# Editing a nanobody against a DUF3791 domain-containing protein

The target is a DUF3791 domain-containing protein: MSKKMKFFVYLLEKYAEWKNENAKNILEKWDKFLVTEKIFDMYEMYHIEAIENAFEDIELICAEKEALD

The starting nanobody, numbered sequentially along its chain: EVQLVESGGGLVQPGGSLRLSCAASGFTFSDDDMHWVRQAPGKGLEWIGRIDPGGSTDYAPSLKSLVTISRDNSKNTLYLQMNSLRAEDTATYYCVREAKKGNKVLKTHWGQGTTVTVSS

Predicted complex (target, then binder):
Amino acid sequence: MSKKMKFFVYLLEKYAEWKNENAKNILEKWDKFLVTEKIFDMYEMYHIEAIENAFEDIELICAEKEALD
Amino acid sequence: EVQLVESGGGLVQPGGSLRLSCAASGFTFSDDDMHWVRQAPGKGLEWIGRIDPGGSTDYAPSLKSLVTISRDNSKNTLYLQMNSLRAEDTATYYCVREAKKGNKVLKTHWGQGTTVTVSS
């Protein structure tokens, strides 16, 4: 279903803007930390919520995964 | 190991047409949804459309009349046909794969892109 990829691309762009970071570097981190999978799994909630809610979840996941490294 | 290689970009006149190709390797191309995404210089990413394994397509509403996505599963190749090109279509165009297990998307794979410049 194309709505999920369309939303994923939108979220990636807005997150890259917010972090002031290259989208390619973000994609590598998201795949490594299983964020990509989470975003697609959470589509039904994330696409109707304020985008900052997704950002908060992403930051929490990344912080948790970095601590385990 | 997974590779997506876009080609066919270049300089084209306004009003012209261009077909981009994406050669895929390292996975079973015929099983996967494929997408085109573009990024204009200094701008954000824009989803163009998708094609499923059976050839069913879906497009961004603003681009629907200008683009056609197709695939040739026997050649592991994805195509983007663009018509009536405008300066605003100047961008790097990316081929994107959804890597799935069952119905669950695990990650995305992106090519390095091919650049289209629409200019007089």
């Amino acid at each position: 279903m194309s709505k999920k990829m369309k939303f994923f691309v939108y979220l990636l762009e807005k997150y890259a803007e917010w972090k002031n970071e290259n989208a390619k570097n973000i994609l590598e981190k998201w795949d490594k930390f299983l964020v990509t999978e989470k975003i697609f799994d959470m589509y039904e909630m994330y696409h109707i919520e304020a985008i900052e809610n997704a950002f908060e979840d992403i930051e929490l996941i990344c912080a948790e995964k970095e601590a385990l490294d | 190991e997974v590779q997506l290689v876009e080609s066919g970009g270049g300089l084209v006149q306004p009003g012209g047409s261009l077909r981009l190709s994406c050669a895929a390797s390292g996975f079973t191309f015929s099983d996967d949804d494929m997408h085109w995404v573009r990024q204009a210089p200094g701008k954000g990413l824009e989803w163009i459309g998708r094609i499923d394994p059976g050839g069913s397509t879906d497009y961004a509403p603003s681009l629907k009349s200008l683009v056609t996505i197709s695939r040739d599963n026997s050649k592991n190749t994805l195509y983007l046909q663009m018509n009536s090109l405008r300066a605003e279509d100047t961008a790097t165009y990316y081929c994107v794969r959804e890597a799935k297990k069952g119905n669950k998307v695990l990650k995305t794979h992106w090519g390095q892109g091919t650049t289209v410049t629409v200019s007089s």

All structures and binding outcomes here are computed predictions, with no experiment behind them.

1. Checked in silico, L106I looks like a wash. Leucine and isoleucine at this CDR3 position both rest against the target's E37, although the binder's K104 loses its salt bridge to that glutamate. The two similar side chains appear to serve equally well, and the starting design remains the running best.

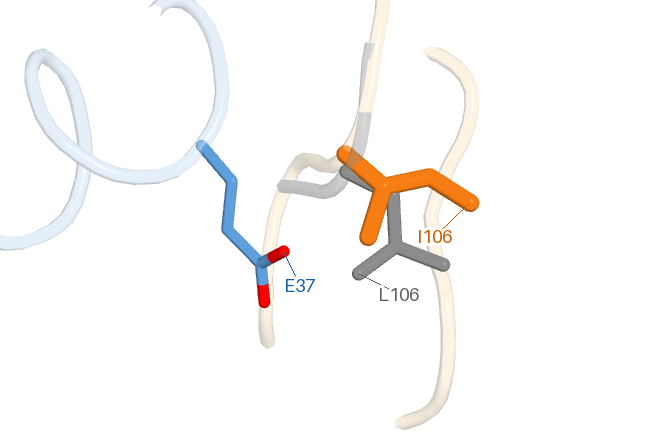
L106I beside the target's E37, with the old side chain in gray, the new one in orange and the target in blue. Each close-up shows one of several predicted models, with close polar atoms joined by dashes; the text goes by what most predictions agree on, which may be fewer bonds.

2. For the mutant with V105K and T108Y, predicted affinity declines sharply. Both original CDR3 residues lie against the target's F40, and once they are replaced the model cannot place the nanobody reliably. A charge or a bulky ring may fit badly beside that phenylalanine, but this mutant cannot separate the two effects. Neither edit is kept.

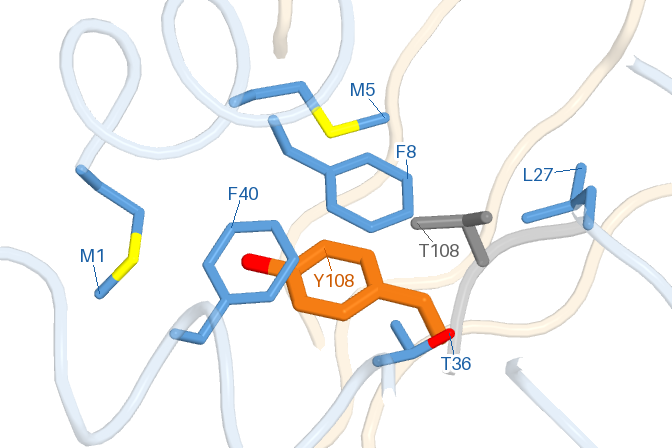
T108Y with the target's M1, M5, F8, L27, T36 and F40.

3. Per the model, K104Y with V105F probably lowers affinity for the target. In CDR3, Y104 offers a hydrogen bond to the target's E37 in place of lysine's salt bridges to E37 and D41, while F105 spreads from the target's F40 onto T36 and E37. Among other shifts, the binder's D58 loses its hydrogen bond to the target's S2. The wider packing may not repay the lost charge pairing, and both edits are dropped.

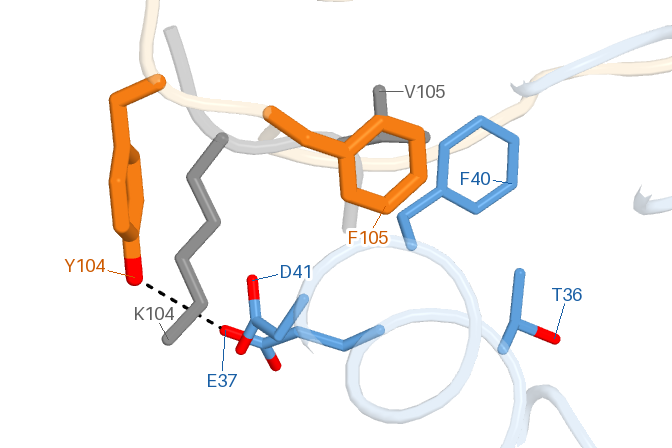
V105F and K104Y with the target's T36, E37, F40 and D41.

4. Binding-wise, the mutant with R50K and L106W is predicted to be impaired. In CDR2, R50 sits against the target's S2, whereas the shorter lysine only grazes M1 and S2. In CDR3, tryptophan meets the target's E37 just as leucine does. The looser CDR2 contact is a possible cause, but either edit could be responsible, and neither is carried forward.

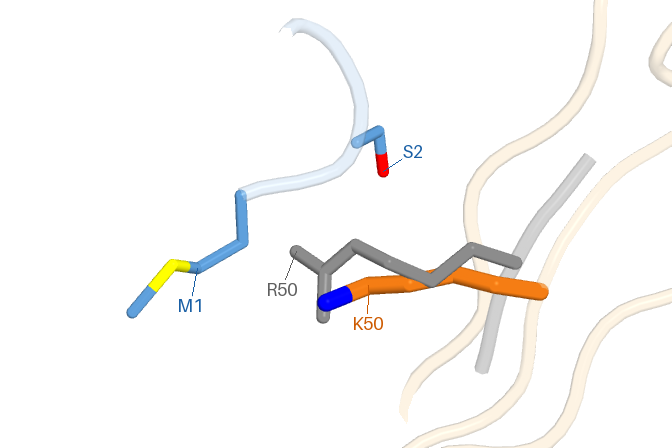
R50K near the target's M1 and S2.

5. Modelled binding with V96W worsens greatly. The valine, at the base of CDR3, only brushes the target's M5, and with tryptophan there the model finds no dependable binding arrangement. A light contact need not mean spare room, and the large ring probably crowds the interface. Valine stays.

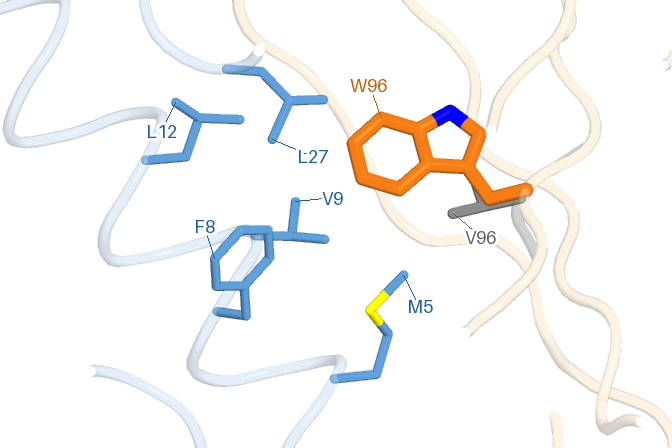
V96W with the target's M5, F8, V9, L12 and L27.

6. Relative to the running best, V105L is expected to reduce binding. Leucine keeps this CDR3 position on the target's F40 and also reaches M1 and K4. The binder's L106 gains a backbone hydrogen bond to the target's E37, while the binder's V96 takes over from E98 against the target's M5. These contacts do not readily explain the decline, though the longer side chain may shift the loop. The edit is discarded.

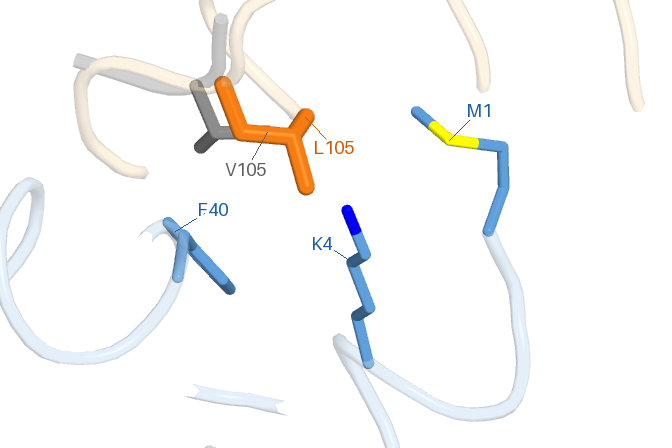
V105L with the target's M1, K4 and F40.

7. Checked in silico, R50F looks like an upgrade. Phenylalanine keeps the CDR2 contact with the target's S2. Elsewhere, the binder's V96 and T108 settle against the target's M5 and F8, respectively, while framework W110 leaves the target's L12. An uncharged, hydrophobic side chain may suit the target's N-terminal end better than arginine does. R50F joins the running best.

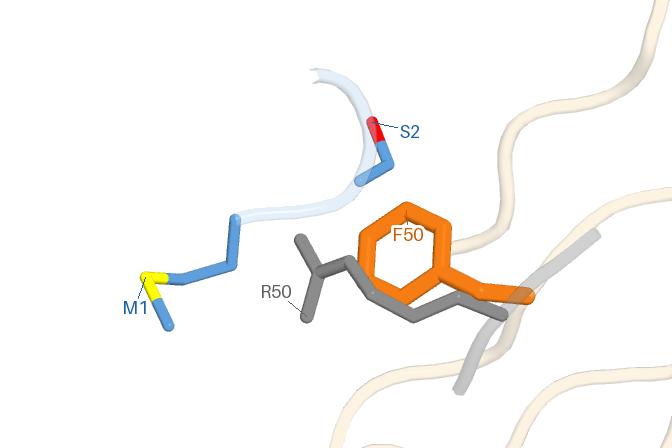
R50F near the target's M1 and S2.

8. For the H35E mutant, computed affinity falls steeply. This CDR1 position lies against the target's M5 before and after the edit, so the contacts alone do not account for the loss. One plausible cost is burying a negative charge beside a nonpolar methionine. Histidine is retained.

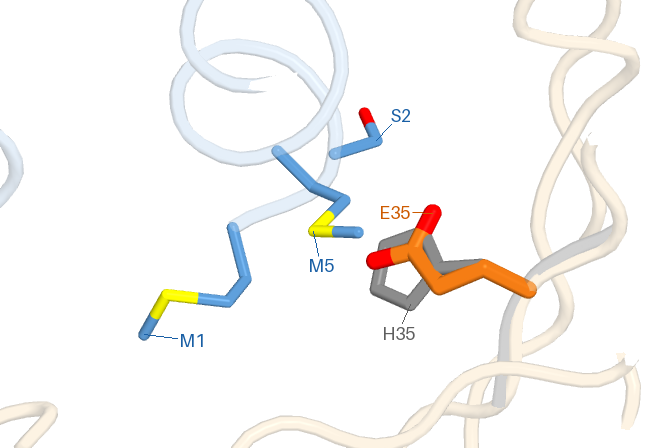
H35E with the target's M1, S2 and M5.

9. Per the model, T108Y on its own probably lowers affinity a great deal. Like threonine, tyrosine at this CDR3 position touches the target's M5, F8 and F40, and it adds a hydrogen bond to the M5 backbone. Other contacts appear too, but the binder's V37 and E98 come away from the target's V9 and M5. The ring may wedge the hydrophobic surfaces apart, which would also fit mutant 2. Threonine stays.

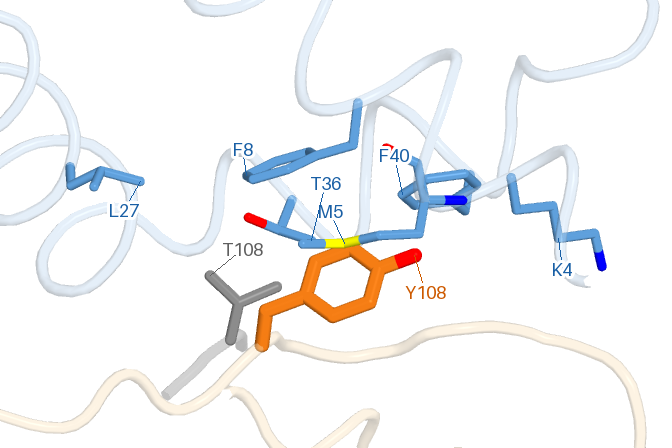
T108Y with the target's K4, M5, F8, L27, T36 and F40.

10. Binding-wise, the mutant with V96A and K104R is predicted to be improved. Within CDR3, alanine draws back from the target's M5, and arginine preserves the salt bridges to the target's E37 and D41 without lysine's packing against E37. The binder's D33 and W110 now reach the target's M1 and M5, respectively. A smaller residue at 96 may let its neighbors settle, though this mutant alone cannot assign the credit. Both edits are carried forward.

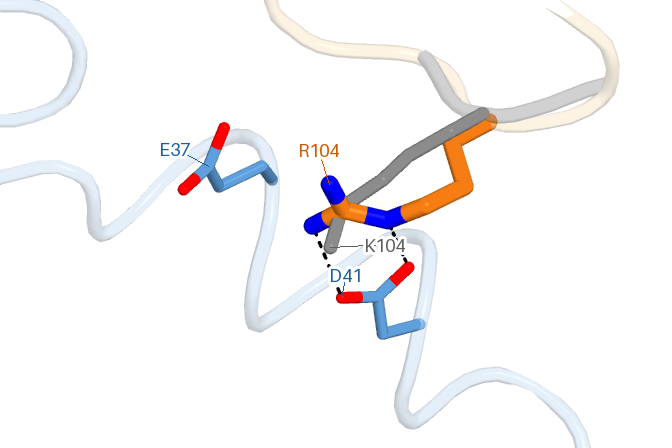
K104R with the target's E37 and D41.

11. Predicted binding with F50I improves. This CDR2 position moves from the target's S2 to M1, where the binder's D52 joins it, while the contacts just gained by D33 and W110 disappear. A branched aliphatic side chain plausibly fits the methionine better than a flat ring does. F50I enters the running best.

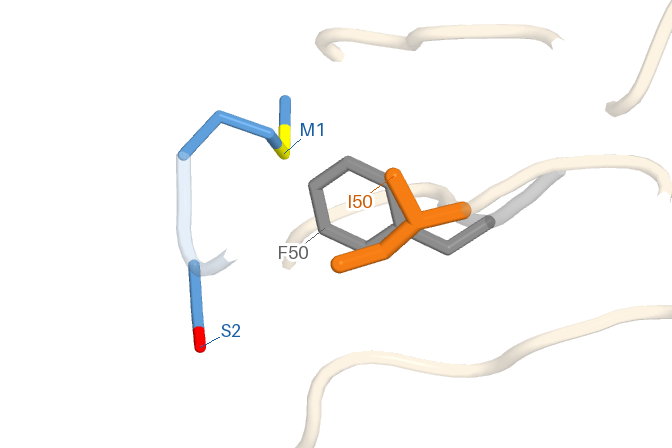
F50I near the target's M1 and S2.

12. What R104K does to modelled binding, relative to the running best, is essentially nothing. Lysine in CDR3 keeps the salt bridge to the target's D41 and leans on E37 instead of pairing with it. Either positive residue seems adequate, which hints that V96A matters more in mutant 10. Arginine remains.

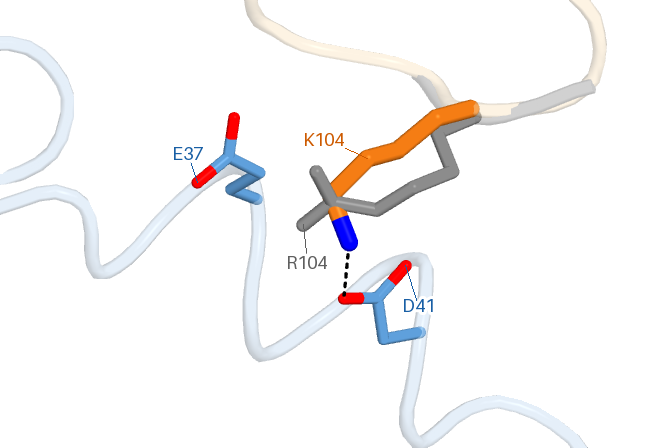
R104K with the target's E37 and D41.

13. Checked in silico, P53T appears to make little difference. Neither proline nor threonine at this CDR2 position makes a lasting contact with the target, which probably explains the tolerance. The running best keeps proline.

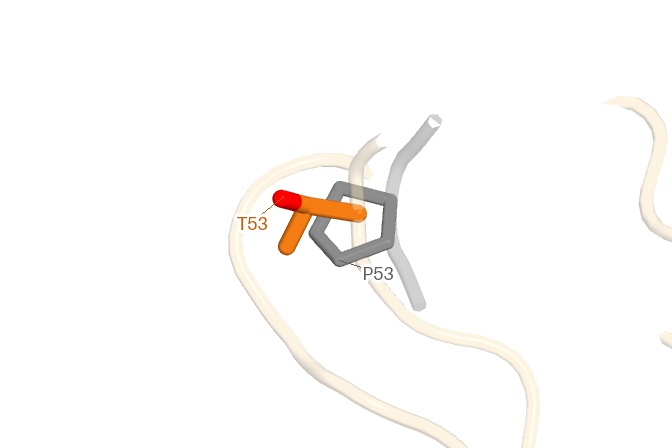
P53T, with no target residue close enough to be drawn.

14. For the K107R mutant, predicted affinity holds steady. Lysine in CDR3 already rests against the target's D31, and arginine adds a salt bridge to it. Such a pair can gain little when water competes for both charges, as may happen here. The edit is not adopted.

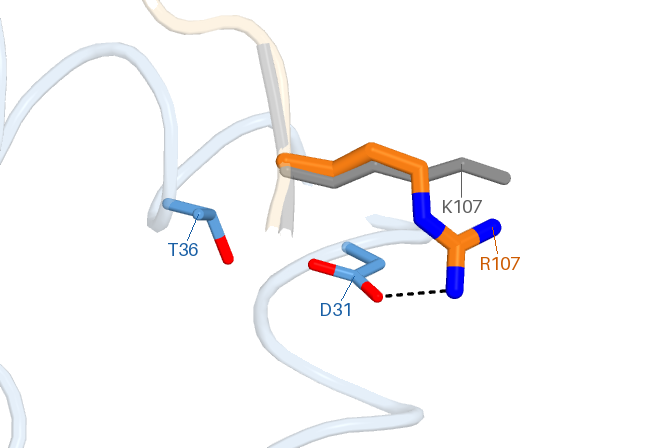
K107R near the target's D31 and T36.

15. Per the model, D52Y probably weakens affinity severely. In CDR2, aspartate lies against the target's M1, whereas tyrosine hydrogen-bonds to S2. The binder's I50 also slips from M1 to S2, and framework W47 and W110 pick up the target's S2 and M5. The bulky ring seems to cost CDR2 its hold on M1, so aspartate stays.

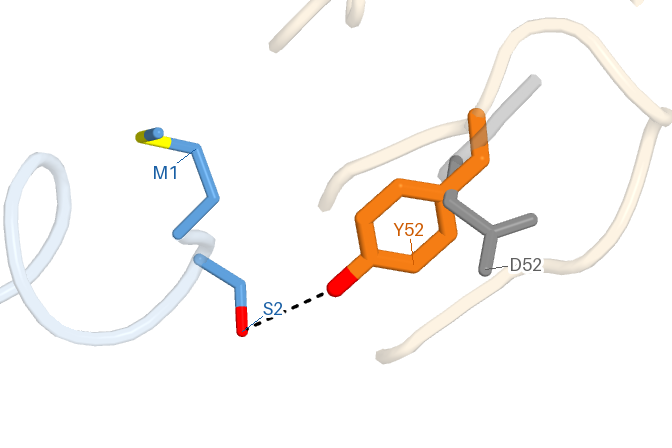
D52Y near the target's M1 and S2.

16. Binding-wise, the D58T mutant is computed to be impaired. In the running best, this CDR2 aspartate only skims the target's M1, and threonine makes no consistent contact. So small a change explains little, although the negative charge might be helping near the target's amino terminus. D58 is kept.

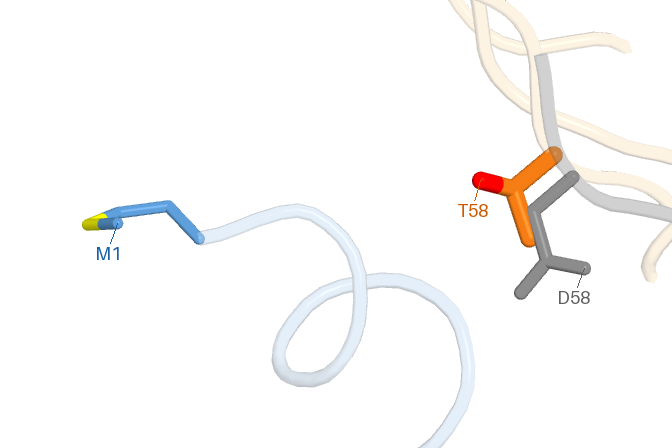
D58T near the target's M1.

17. Predicted binding with K107N holds. Asparagine gives up lysine's packing against the target's D31 and only lightly meets D31 and T36. Together with mutant 14, this suggests that the CDR3 contact with D31 contributes little. The running best is unchanged.

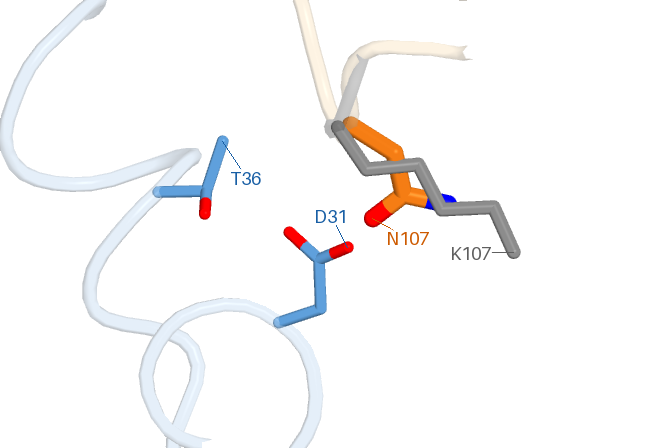
K107N near the target's D31 and T36.

18. Relative to the running best, I50K is expected to reduce binding greatly. Lysine shifts this CDR2 contact from the target's M1 to S2, and the binder's D52 also loses M1, though framework W110 gains the target's M5. With mutants 4, 7 and 11, this points to a preference for a hydrophobic side chain over a positive one. Isoleucine stays.

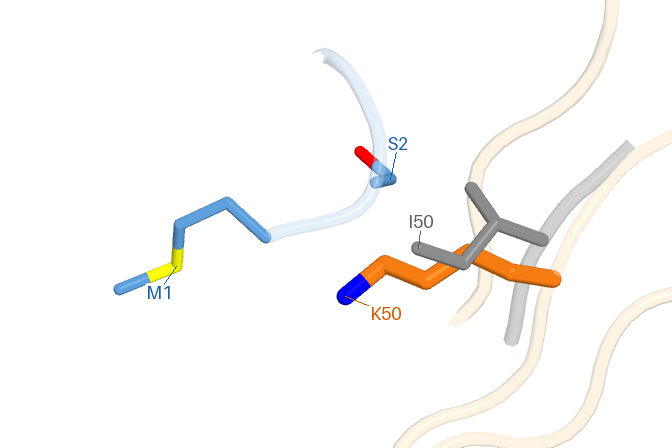
I50K near the target's M1 and S2.

19. Checked in silico, V105Y looks like a downgrade. Tyrosine maintains the CDR3 contact with the target's F40 and extends to K4. As with leucine, the longer reach brings no benefit, suggesting that compact valine seats the loop better. The edit is dropped.

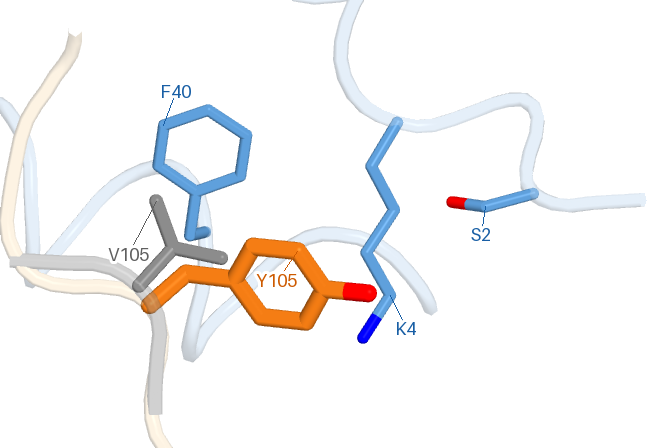
V105Y with the target's S2, K4 and F40.

The best design overall is mutant 11, which carries R50I, V96A and K104R relative to the start. It is predicted to bind far better than the starting nanobody, and its interface is modelled with confidence.

Its sequence: EVQLVESGGGLVQPGGSLRLSCAASGFTFSDDDMHWVRQAPGKGLEWIGIIDPGGSTDYAPSLKSLVTISRDNSKNTLYLQMNSLRAEDTATYYCAREAKKGNRVLKTHWGQGTTVTVSS

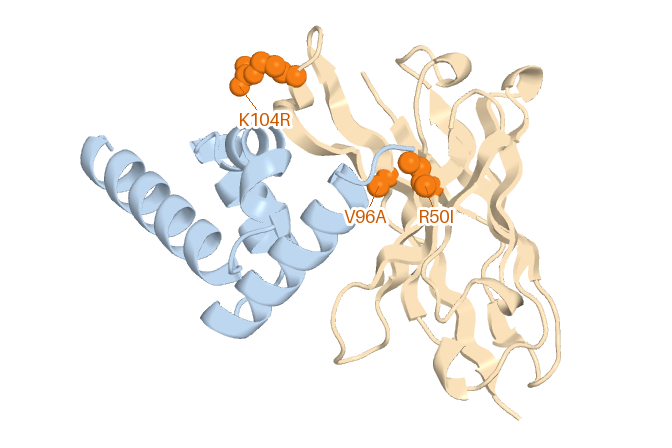
The whole final complex, with the target in pale blue, the binder in pale orange and the side chains that differ from the start as orange spheres.

## What this target wants from a binder

The predictions favor a close fit to the target's hydrophobic helical surface. The binder's H35, E98 and T108 gather around the target's M5, with T108 also meeting F8, while E98, V105 and T108 cover the target's F40. Framework residues V37, L45, W47 and W110 extend this surface across the target's K6, V9, L12, A23 and L27, and the L45 backbone hydrogen-bonds to the target's E13. E98 and these framework positions are never edited, so their preferences are untested.

Around this core, the model prefers compact side chains on the binder: a small residue such as alanine at 96, valine at 105 and threonine at 108. At the target's M1, it favors a hydrophobic residue at binder position 50, with isoleucine the best of those tried, and aspartates kept at 52 and 58. Opposite the target's E37 and D41, either arginine or lysine at 104 supplies a matching positive charge. Binder positions 53 and 107 tolerate the edits tried, and 106 accepts isoleucine.

The predictions argue against extra bulk at binder positions 52, 96, 105 and 108, a negative charge at 35 and a positive charge at 50. Several mutants add a hydrogen bond, a salt bridge or wider packing with no predicted gain, so a new contact seems worth having only when the rest of the interface still fits.